The starting design is a 74-residue helical minibinder that lies against a bacterial transcriptional activator domain-containing protein from Pseudomonas otitidis, mainly through its third and fourth helices. All structures and binding effects here are model predictions, not experimental findings.

Target: MDTDSEQVILQAFLDQTKTLAATPGGLKDFPRSEFIRARIEQKSLKANRQILNDIAYYWQQAGYHREAIWLLEKILETEPSRTVTHLNLADSLWSEGNSTKAKEHYLIYIQSMRARKKDSLIPARAFNRSQDTLKSIP

Starting binder: MTRAEFRALSSSEQYRRMLAVAARAARHPGRQMTWEEIMILAEMLDFLSDGSLDPSPEEIAELRRLLEEIKRAR

Co-folded model of the target and the binder:
Amino acid sequence: MDTDSEQVILQAFLDQTKTLAATPGGLKDFPRSEFIRARIEQKSLKANRQILNDIAYYWQQAGYHREAIWLLEKILETEPSRTVTHLNLADSLWSEGNSTKAKEHYLIYIQSMRARKKDSLIPARAFNRSQDTLKSIP
Amino acid sequence: MTRAEFRALSSSEQYRRMLAVAARAARHPGRQMTWEEIMILAEMLDFLSDGSLDPSPEEIAELRRLLEEIKRAR
Repeated sequence: MDTDSEQVILQAFLDQTKTLAATPGGLKDFPRSEFIRARIEQKSLKANRQILNDIAYYWQQAGYHREAIWLLEKILETEPSRTVTHLNLADSLWSEGNSTKAKEHYLIYIQSMRARKKDSLIPARAFNRSQDTLKSIP
Repeated sequence: MTRAEFRALSSSEQYRRMLAVAARAARHPGRQMTWEEIMILAEMLDFLSDGSLDPSPEEIAELRRLLEEIKRAR
């Protein structure tokens, strides 16, 4: 199966995911990681990283953080330095209460943005959530 | 319809559903596909890669033509 054909499927899935995520509970009965897990091969994953990142983003917006974490980690297996994926992964880890891992990915994101001279685009939450809050406990 | 229910259909019914989904997608490239349509199109791609159905060469060629038309329209 060529990557152009798989891209058609994944783009259609993203479009439907985006639409349903805009409605509370809209993704409740929609297949998510089970469908994606059955579709992605390593080559298709590499070719479609942006579409897959966007799918994970809408899962996050709908509150499906464990599934988003799974997909974002798969993307990083093929591109460990993907800046936007570290931010999105950190956001879902934070929402799941894994502040230790979230902090690690926020710091990677910040370092990457600074290396690209894009410091001004870093959202405040990346700085706030990567700080050691244990210092503020008496 | 679930994937298992689709796979339990006869080969000719699977083919008719794949053809209908692919033709509609090719005719209406701006329309969002439903989950059922996405699933059937995914089954079509798997069929075209491994040949799990027993359709004629003409049926295979038509599905491939529609797939190319869908890809062009995007």

On binder helix 3, I38, L41, A42 and L45 cover a largely nonpolar strip around target I9, A12 and F35. Binder W35 sits at one end, and D46 pairs with target R39. The preceding loop offers Q32 to target D15 and T19, while helix 4 runs past the target's N-terminal residues. Each mutant carries swaps in the binder and is compared with the baseline, the best design so far.

## Mutant 1: A42→Y/K71→M

A42 nestles against target I9, F35 and R39, while K71 forms a salt bridge with target D2 and touches D4. Against the baseline, A42→Y/K71→M is predicted to be far worse. The tyrosine adds target E6 to its neighbours, and the methionine lies against target D4 and S5 without a salt bridge. Crowding at 42 and the lost charge pair could both contribute.

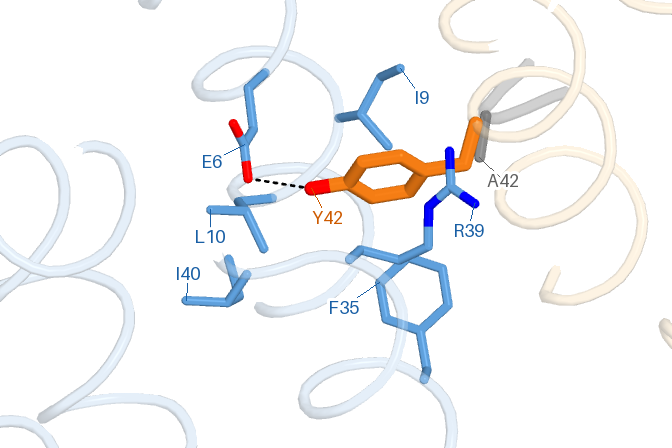
A42→Y, with the old side chain gray, the new one orange, and target residues including E6, I9, F35 and R39 blue. Throughout, dashed lines are the polar contacts of just the one model drawn; the text counts only contacts that most of the models share.

## Mutant 2: A42→Y/L45→M

The same tyrosine comes with a swap one turn along, where L45 touches target M1, S5 and I9. A42→Y/L45→M is a predicted loss for binding. Yet Y42 hydrogen-bonds to the backbone of target R39, and M45 adds target V8. More contact need not mean better fit, and I suspect the ring is too bulky for alanine's place.

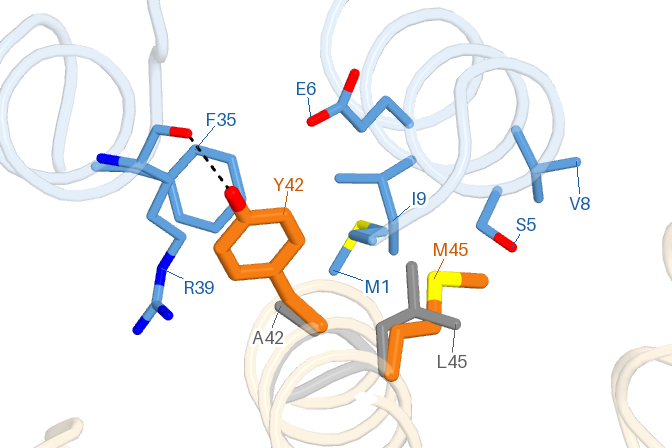
L45→M and A42→Y beside target M1, S5, V8, I9, F35 and R39.

## Mutant 3: L67→D/K71→M

On helix 4, L67 rests on target S5 and K71 pairs with target D2. If the binder takes on L67→D/K71→M, its engagement is expected to be severely impaired. No reliable pose emerges. Removing a positive charge and adding a negative one near target D2 and D4 is a plausible cause.

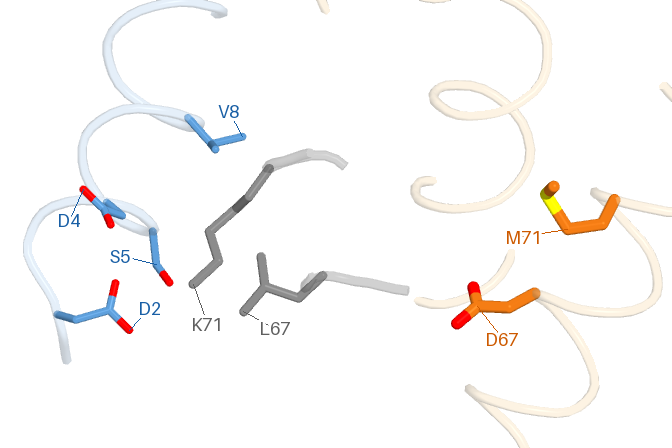
L67→D/K71→M laid onto the baseline pose, near target D2, D4, S5 and V8.

## Mutant 4: W35→F

W35, early in helix 3, leans on target F30, P31 and F35. What W35→F does to predicted binding is improve it, and this becomes the baseline. The phenylalanine keeps target F35 and trades the other partners for target F13 and R32. The smaller ring probably settles more easily among the target's aromatic side chains.

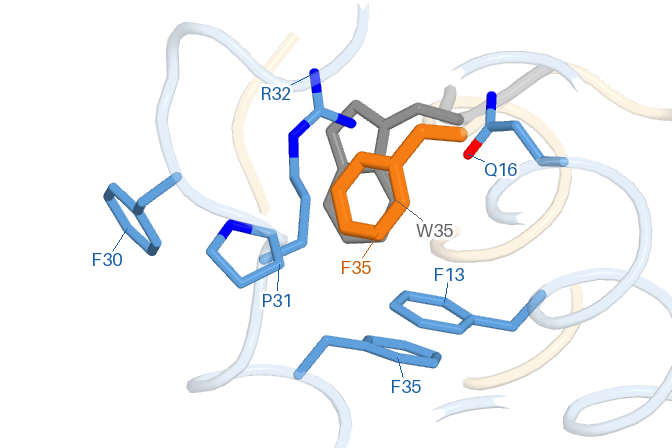
W35→F among target F13, F30, P31, R32 and F35.

## Mutant 5: F35→T/A42→E

Binder F35 now meets target F13, R32 and F35, and A42 faces target I9 and F35. The computed result for F35→T/A42→E is much weaker binding. The binder cannot be placed with confidence. Losing the ring and pushing a carboxylate against a nonpolar surface could each be costly.

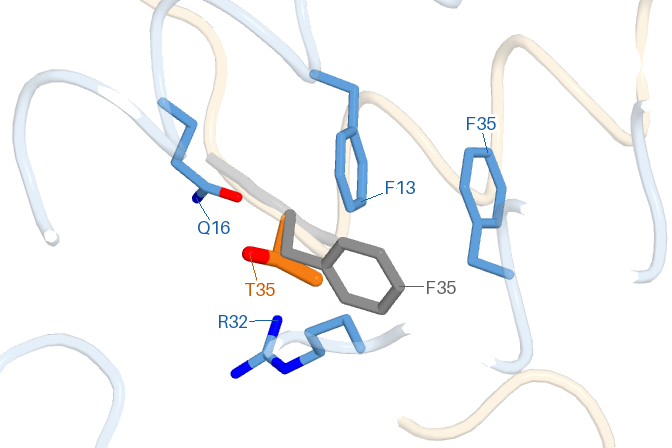
F35→T laid onto the baseline pose, with target F13, Q16, R32 and F35.

## Mutant 6: L45→V/E59→Q

L45 lies against target S5 and I9, whereas E59, on helix 4, has no lasting contact. L45→V/E59→Q is modelled as better than the baseline, and both swaps carry forward. Valine keeps the same partners, Q59 stays free, and binder L41 loses target I9. A snugger fit or less negative charge might help, but the contacts do not explain the gain.

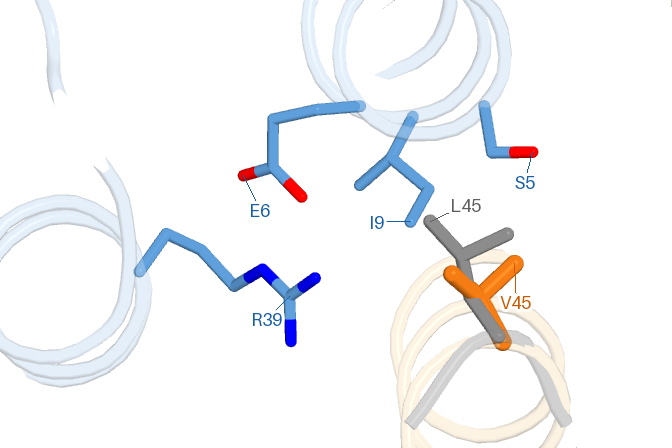
L45→V beside target S5, E6, I9 and R39.

## Mutant 7: F35→S

In this baseline, binder F35 rests against target F13 and F30. F35→S is a computed loss for binding. Serine sits by target F30 and P31 but misses F13, and binder Q32 stops leaning on target D15. A small hydroxyl side chain presumably cannot replace the ring's nonpolar surface.

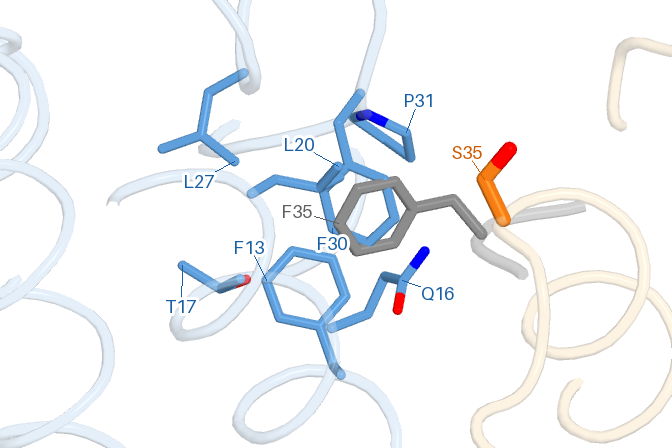
F35→S with target F13, L20, L27, F30 and P31.

## Mutant 8: Q32→L/M33→L

In the loop, Q32 hydrogen-bonds to target T19 and the backbone of D15, while M33 grazes target A12 and Q16. With Q32→L/M33→L, engagement is expected to be roughly preserved, and the baseline stands. L32 touches the same partners without hydrogen bonds, and L33 remains as peripheral as the methionine. Nonpolar contact may make up for the lost bonds.

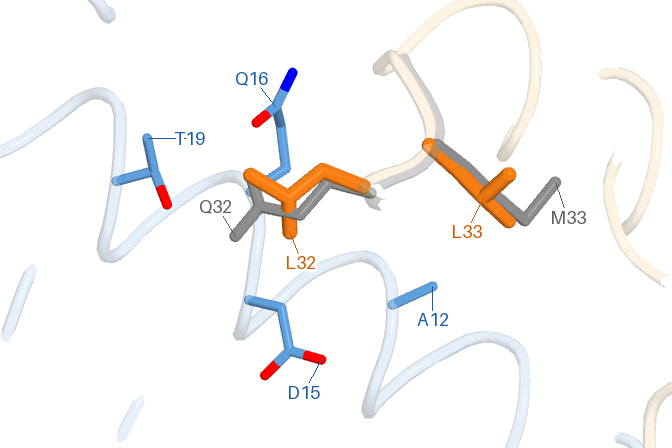
Q32→L/M33→L facing target A12, D15, Q16 and T19.

## Mutant 9: Q32→L

Here only Q32 changes, giving up the amide that bonds to target D15 and T19. What Q32→L does to modelled binding is essentially nothing, and it is not kept. Leucine again lies against both residues. Those hydrogen bonds may be worth little overall, since water can satisfy the same groups in the free proteins.

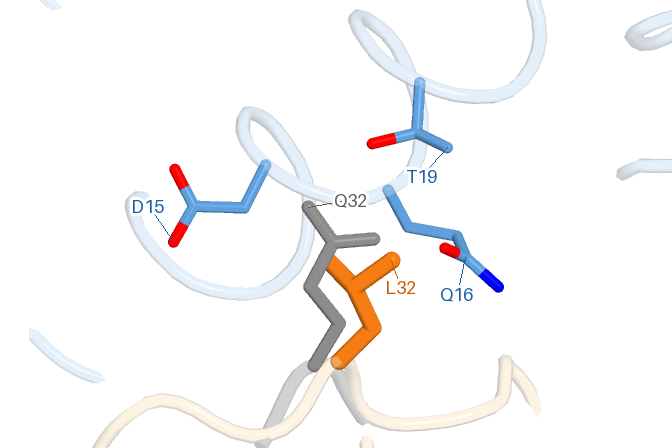
Q32→L beside target D15, Q16 and T19.

## Mutant 10: F35→I/A42→Q

Binder F35 contacts target F13 and F30, and A42 sits against target I9 and F35. For F35→I/A42→Q, the computation gives far weaker binding. There is no dependable pose to inspect. Branched isoleucine may be a poor substitute for a flat ring, and glutamine may need more room than position 42 offers.

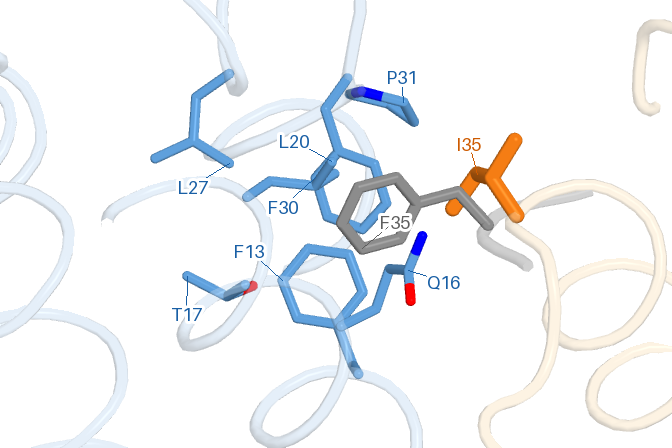
F35→I with target F13, Q16, L20, L27 and F30.

## Mutant 11: Q32→M/D46→P

Q32 bonds to target D15 and T19, and D46, in helix 3, forms salt bridges with target R39 and K43. Relative to the baseline, Q32→M/D46→P is predicted to be far worse. Methionine lies along target D15, Q16 and T19, but proline has no steady partner. Binder V45 loses target I9, and K71 switches its salt bridge from target D2 to D4. Since leucine is tolerated at 32, I suspect the proline, which removes the charge and can distort a helix.

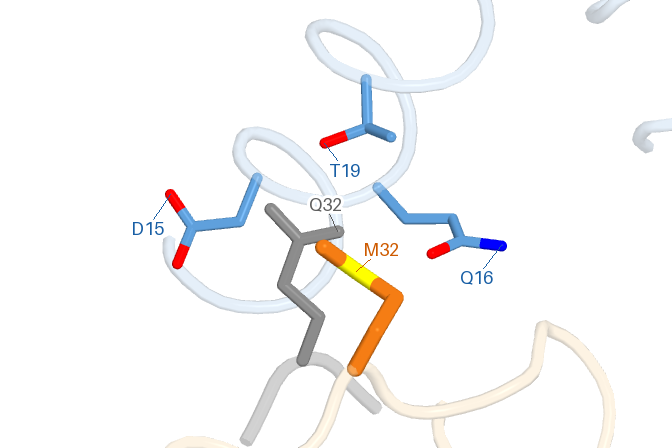
Q32→M alongside target D15, Q16 and T19.

## Mutant 12: P55→V/R74→N

P55 is in a loop with no stable target contact, and the terminal R74 touches target V8. P55→V/R74→N is a predicted gain for binding, and both swaps join the baseline. V55 stays unengaged, N74 keeps target V8, and binder L41 regains target I9. The binder may seat a little differently, but neither swap can be credited alone.

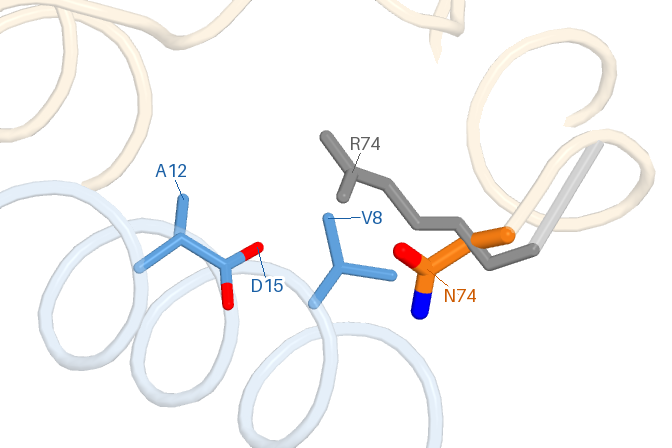
R74→N near target V8, A12 and D15.

## Mutant 13: Q32→E/F35→L

Q32 still bonds to target D15 and T19, while binder F35 now nests among target F13, Q16, L20, L27 and R32. If the binder adopts Q32→E/F35→L, its engagement is expected to be impaired. Glutamate keeps the T19 bond but leaves target D15 for Q16, perhaps through charge repulsion. Leucine reaches target F13, Q16 and F30, and seems to fill the pocket less well.

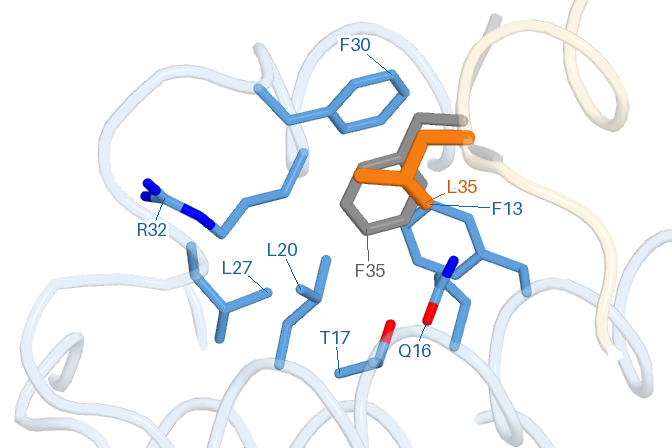
F35→L among target F13, Q16, L20, L27, F30 and R32.

## Mutant 14: Q32→S/D46→K

These swaps replace Q32, by target D15 and T19, and D46, paired with target R39 and K43. What Q32→S/D46→K does to predicted binding is reduce it sharply. Serine hydrogen-bonds to target Q16, lysine only brushes target M1, and binder F35 slips away from target Q16, L20 and L27. A positive charge opposite two basic side chains is the likeliest problem.

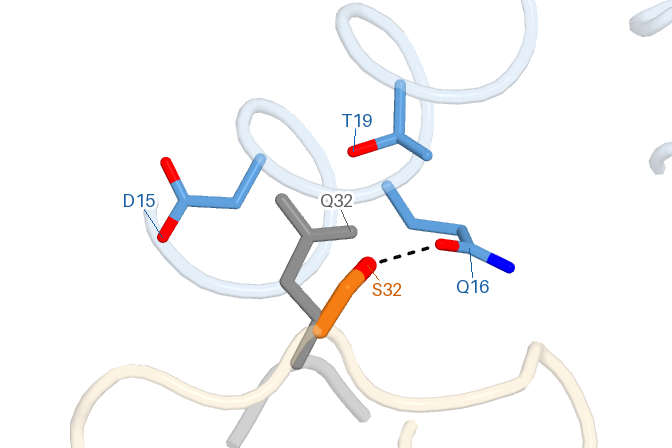
Q32→S with target D15, Q16 and T19.

## Mutant 15: D46→I

D46, the partner of target R39 and K43, now changes alone. The computed outcome of D46→I is much weaker binding. The pose shifts, leaving isoleucine in glancing contact with target F35 and A38, and binder F35 loses target L27 and R32. This suggests that the salt bridges hold the whole helix in register.

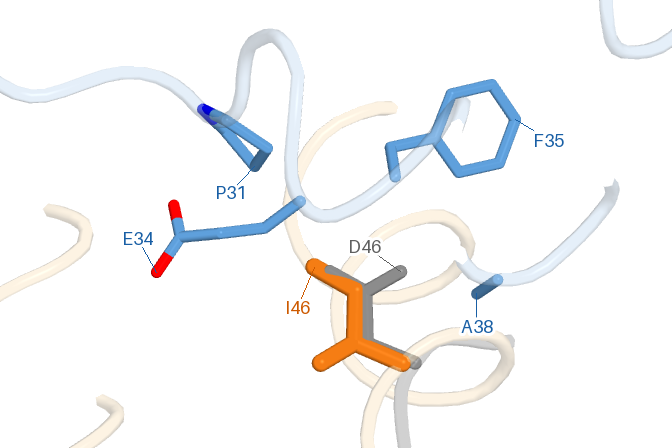
D46→I, with the old binder laid onto the new pose, near target P31, E34, F35 and A38.

## Mutant 16: F35→L/M39→F

Binder F35 occupies the pocket by target F13, L20 and L27, and M39, a turn away, just reaches target F35. F35→L/M39→F is modelled as worse than the baseline. Leucine keeps target F13 but otherwise moves to F30 and P31, while binder F39 finds no lasting partner. A ring at 39 apparently cannot stand in for one at 35.

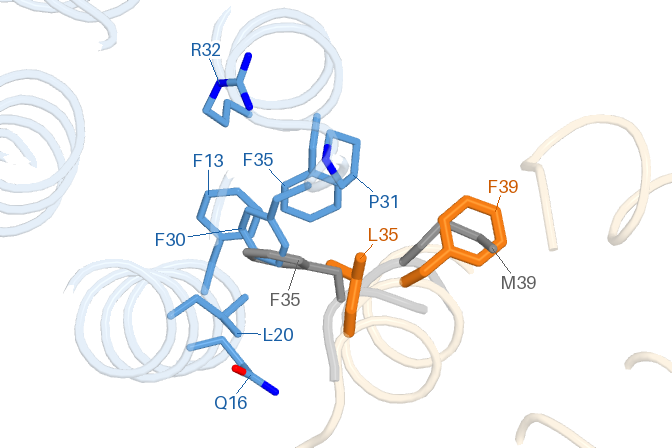
F35→L/M39→F with target F13, L20, F30, P31 and F35.

## Mutant 17: M33→T

The backbone of loop residue M33 now hydrogen-bonds to target Q16. M33→T is a predicted loss for binding. Threonine only skims target A12 and Q16, and binder L41 loses target I9. Because leucine is tolerated here in mutant 8, branching close to the backbone may be what disturbs the loop.

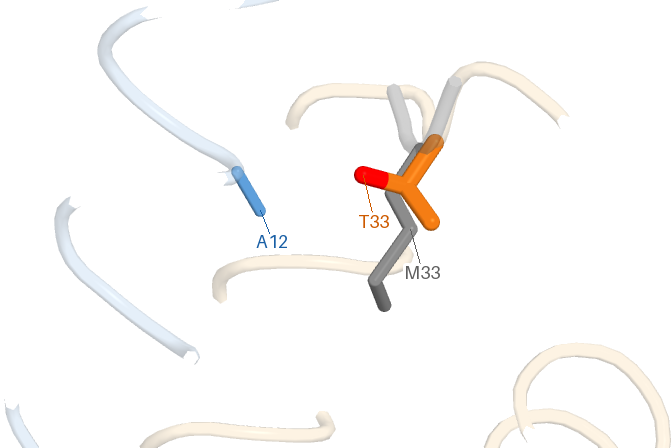
M33→T beside target A12.

## Mutant 18: F35→P/S49→K

Binder F35 sits in its pocket, while S49, further down helix 3, has no steady contact. With F35→P/S49→K, engagement is expected to be badly impaired. Proline touches only target Q16 and F30. K49 gains a salt bridge to target E6, but binder D46 loses target K43 and ends up near that same glutamate. The new pair probably cannot repay the missing ring and the disturbance at 46.

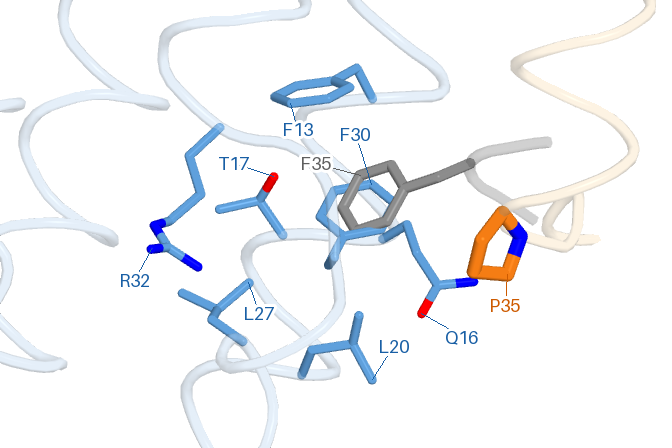
F35→P among target F13, Q16, L20, L27, F30 and R32.

## Mutant 19: R3→N

R3, on helix 1, makes no persistent contact with the target. R3→N does essentially nothing to computed binding, so the baseline stays. Asparagine is equally unengaged, as seems natural for a position outside the interface.

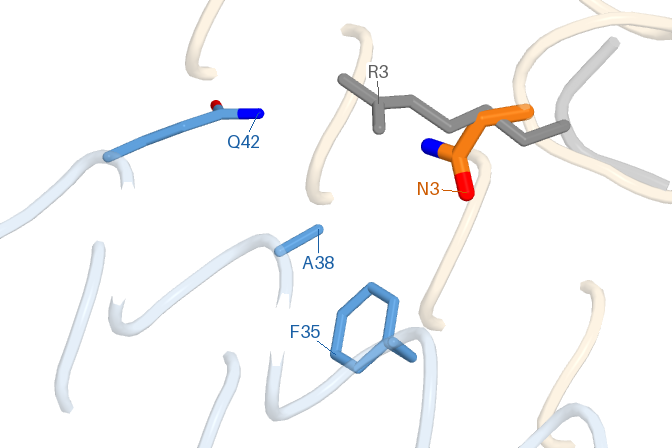
R3→N with target F35, A38 and Q42.

## What this target wants

The best design is mutant 12, which carries W35→F/L45→V/P55→V/E59→Q/R74→N. It is predicted to bind far better than the start, with a confidently modelled interface.

Final binder: MTRAEFRALSSSEQYRRMLAVAARAARHPGRQMTFEEIMILAEMVDFLSDGSLDVSPEQIAELRRLLEEIKRAN

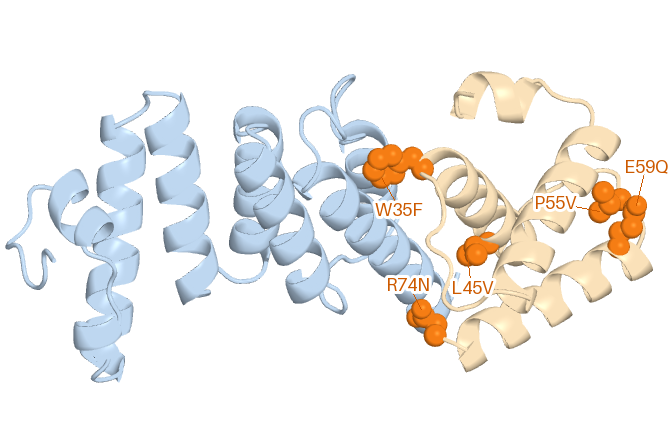
The final complex, with the target pale blue, the binder pale orange and side chains that differ from the start as orange spheres.

The predictions favor a helix anchored by a ring and a charge. At binder position 35 they prefer phenylalanine, set among target F13, Q16, L20, L27 and R32; tryptophan does less well, as does every mutant with a nonaromatic residue there. At 46 they want aspartate facing target R39 and K43, and mutants with isoleucine, lysine or proline there all fare far worse.

Between these anchors, binder I38, L41, A42 and V45 provide nonpolar cover for the strip around target I9, A12, F13 and F35. Alanine looks safest at 42, although the larger residues appear only alongside other swaps.

At the edges, binder position 32 accepts glutamine or leucine, and 33 favors methionine over threonine, with its backbone bonded to target Q16. Keeping K71 near target D2 and avoiding an acid at 67 also look sensible, on the evidence of paired swaps. Above all, the predictions disfavor giving up either anchor, even when new contacts appear elsewhere.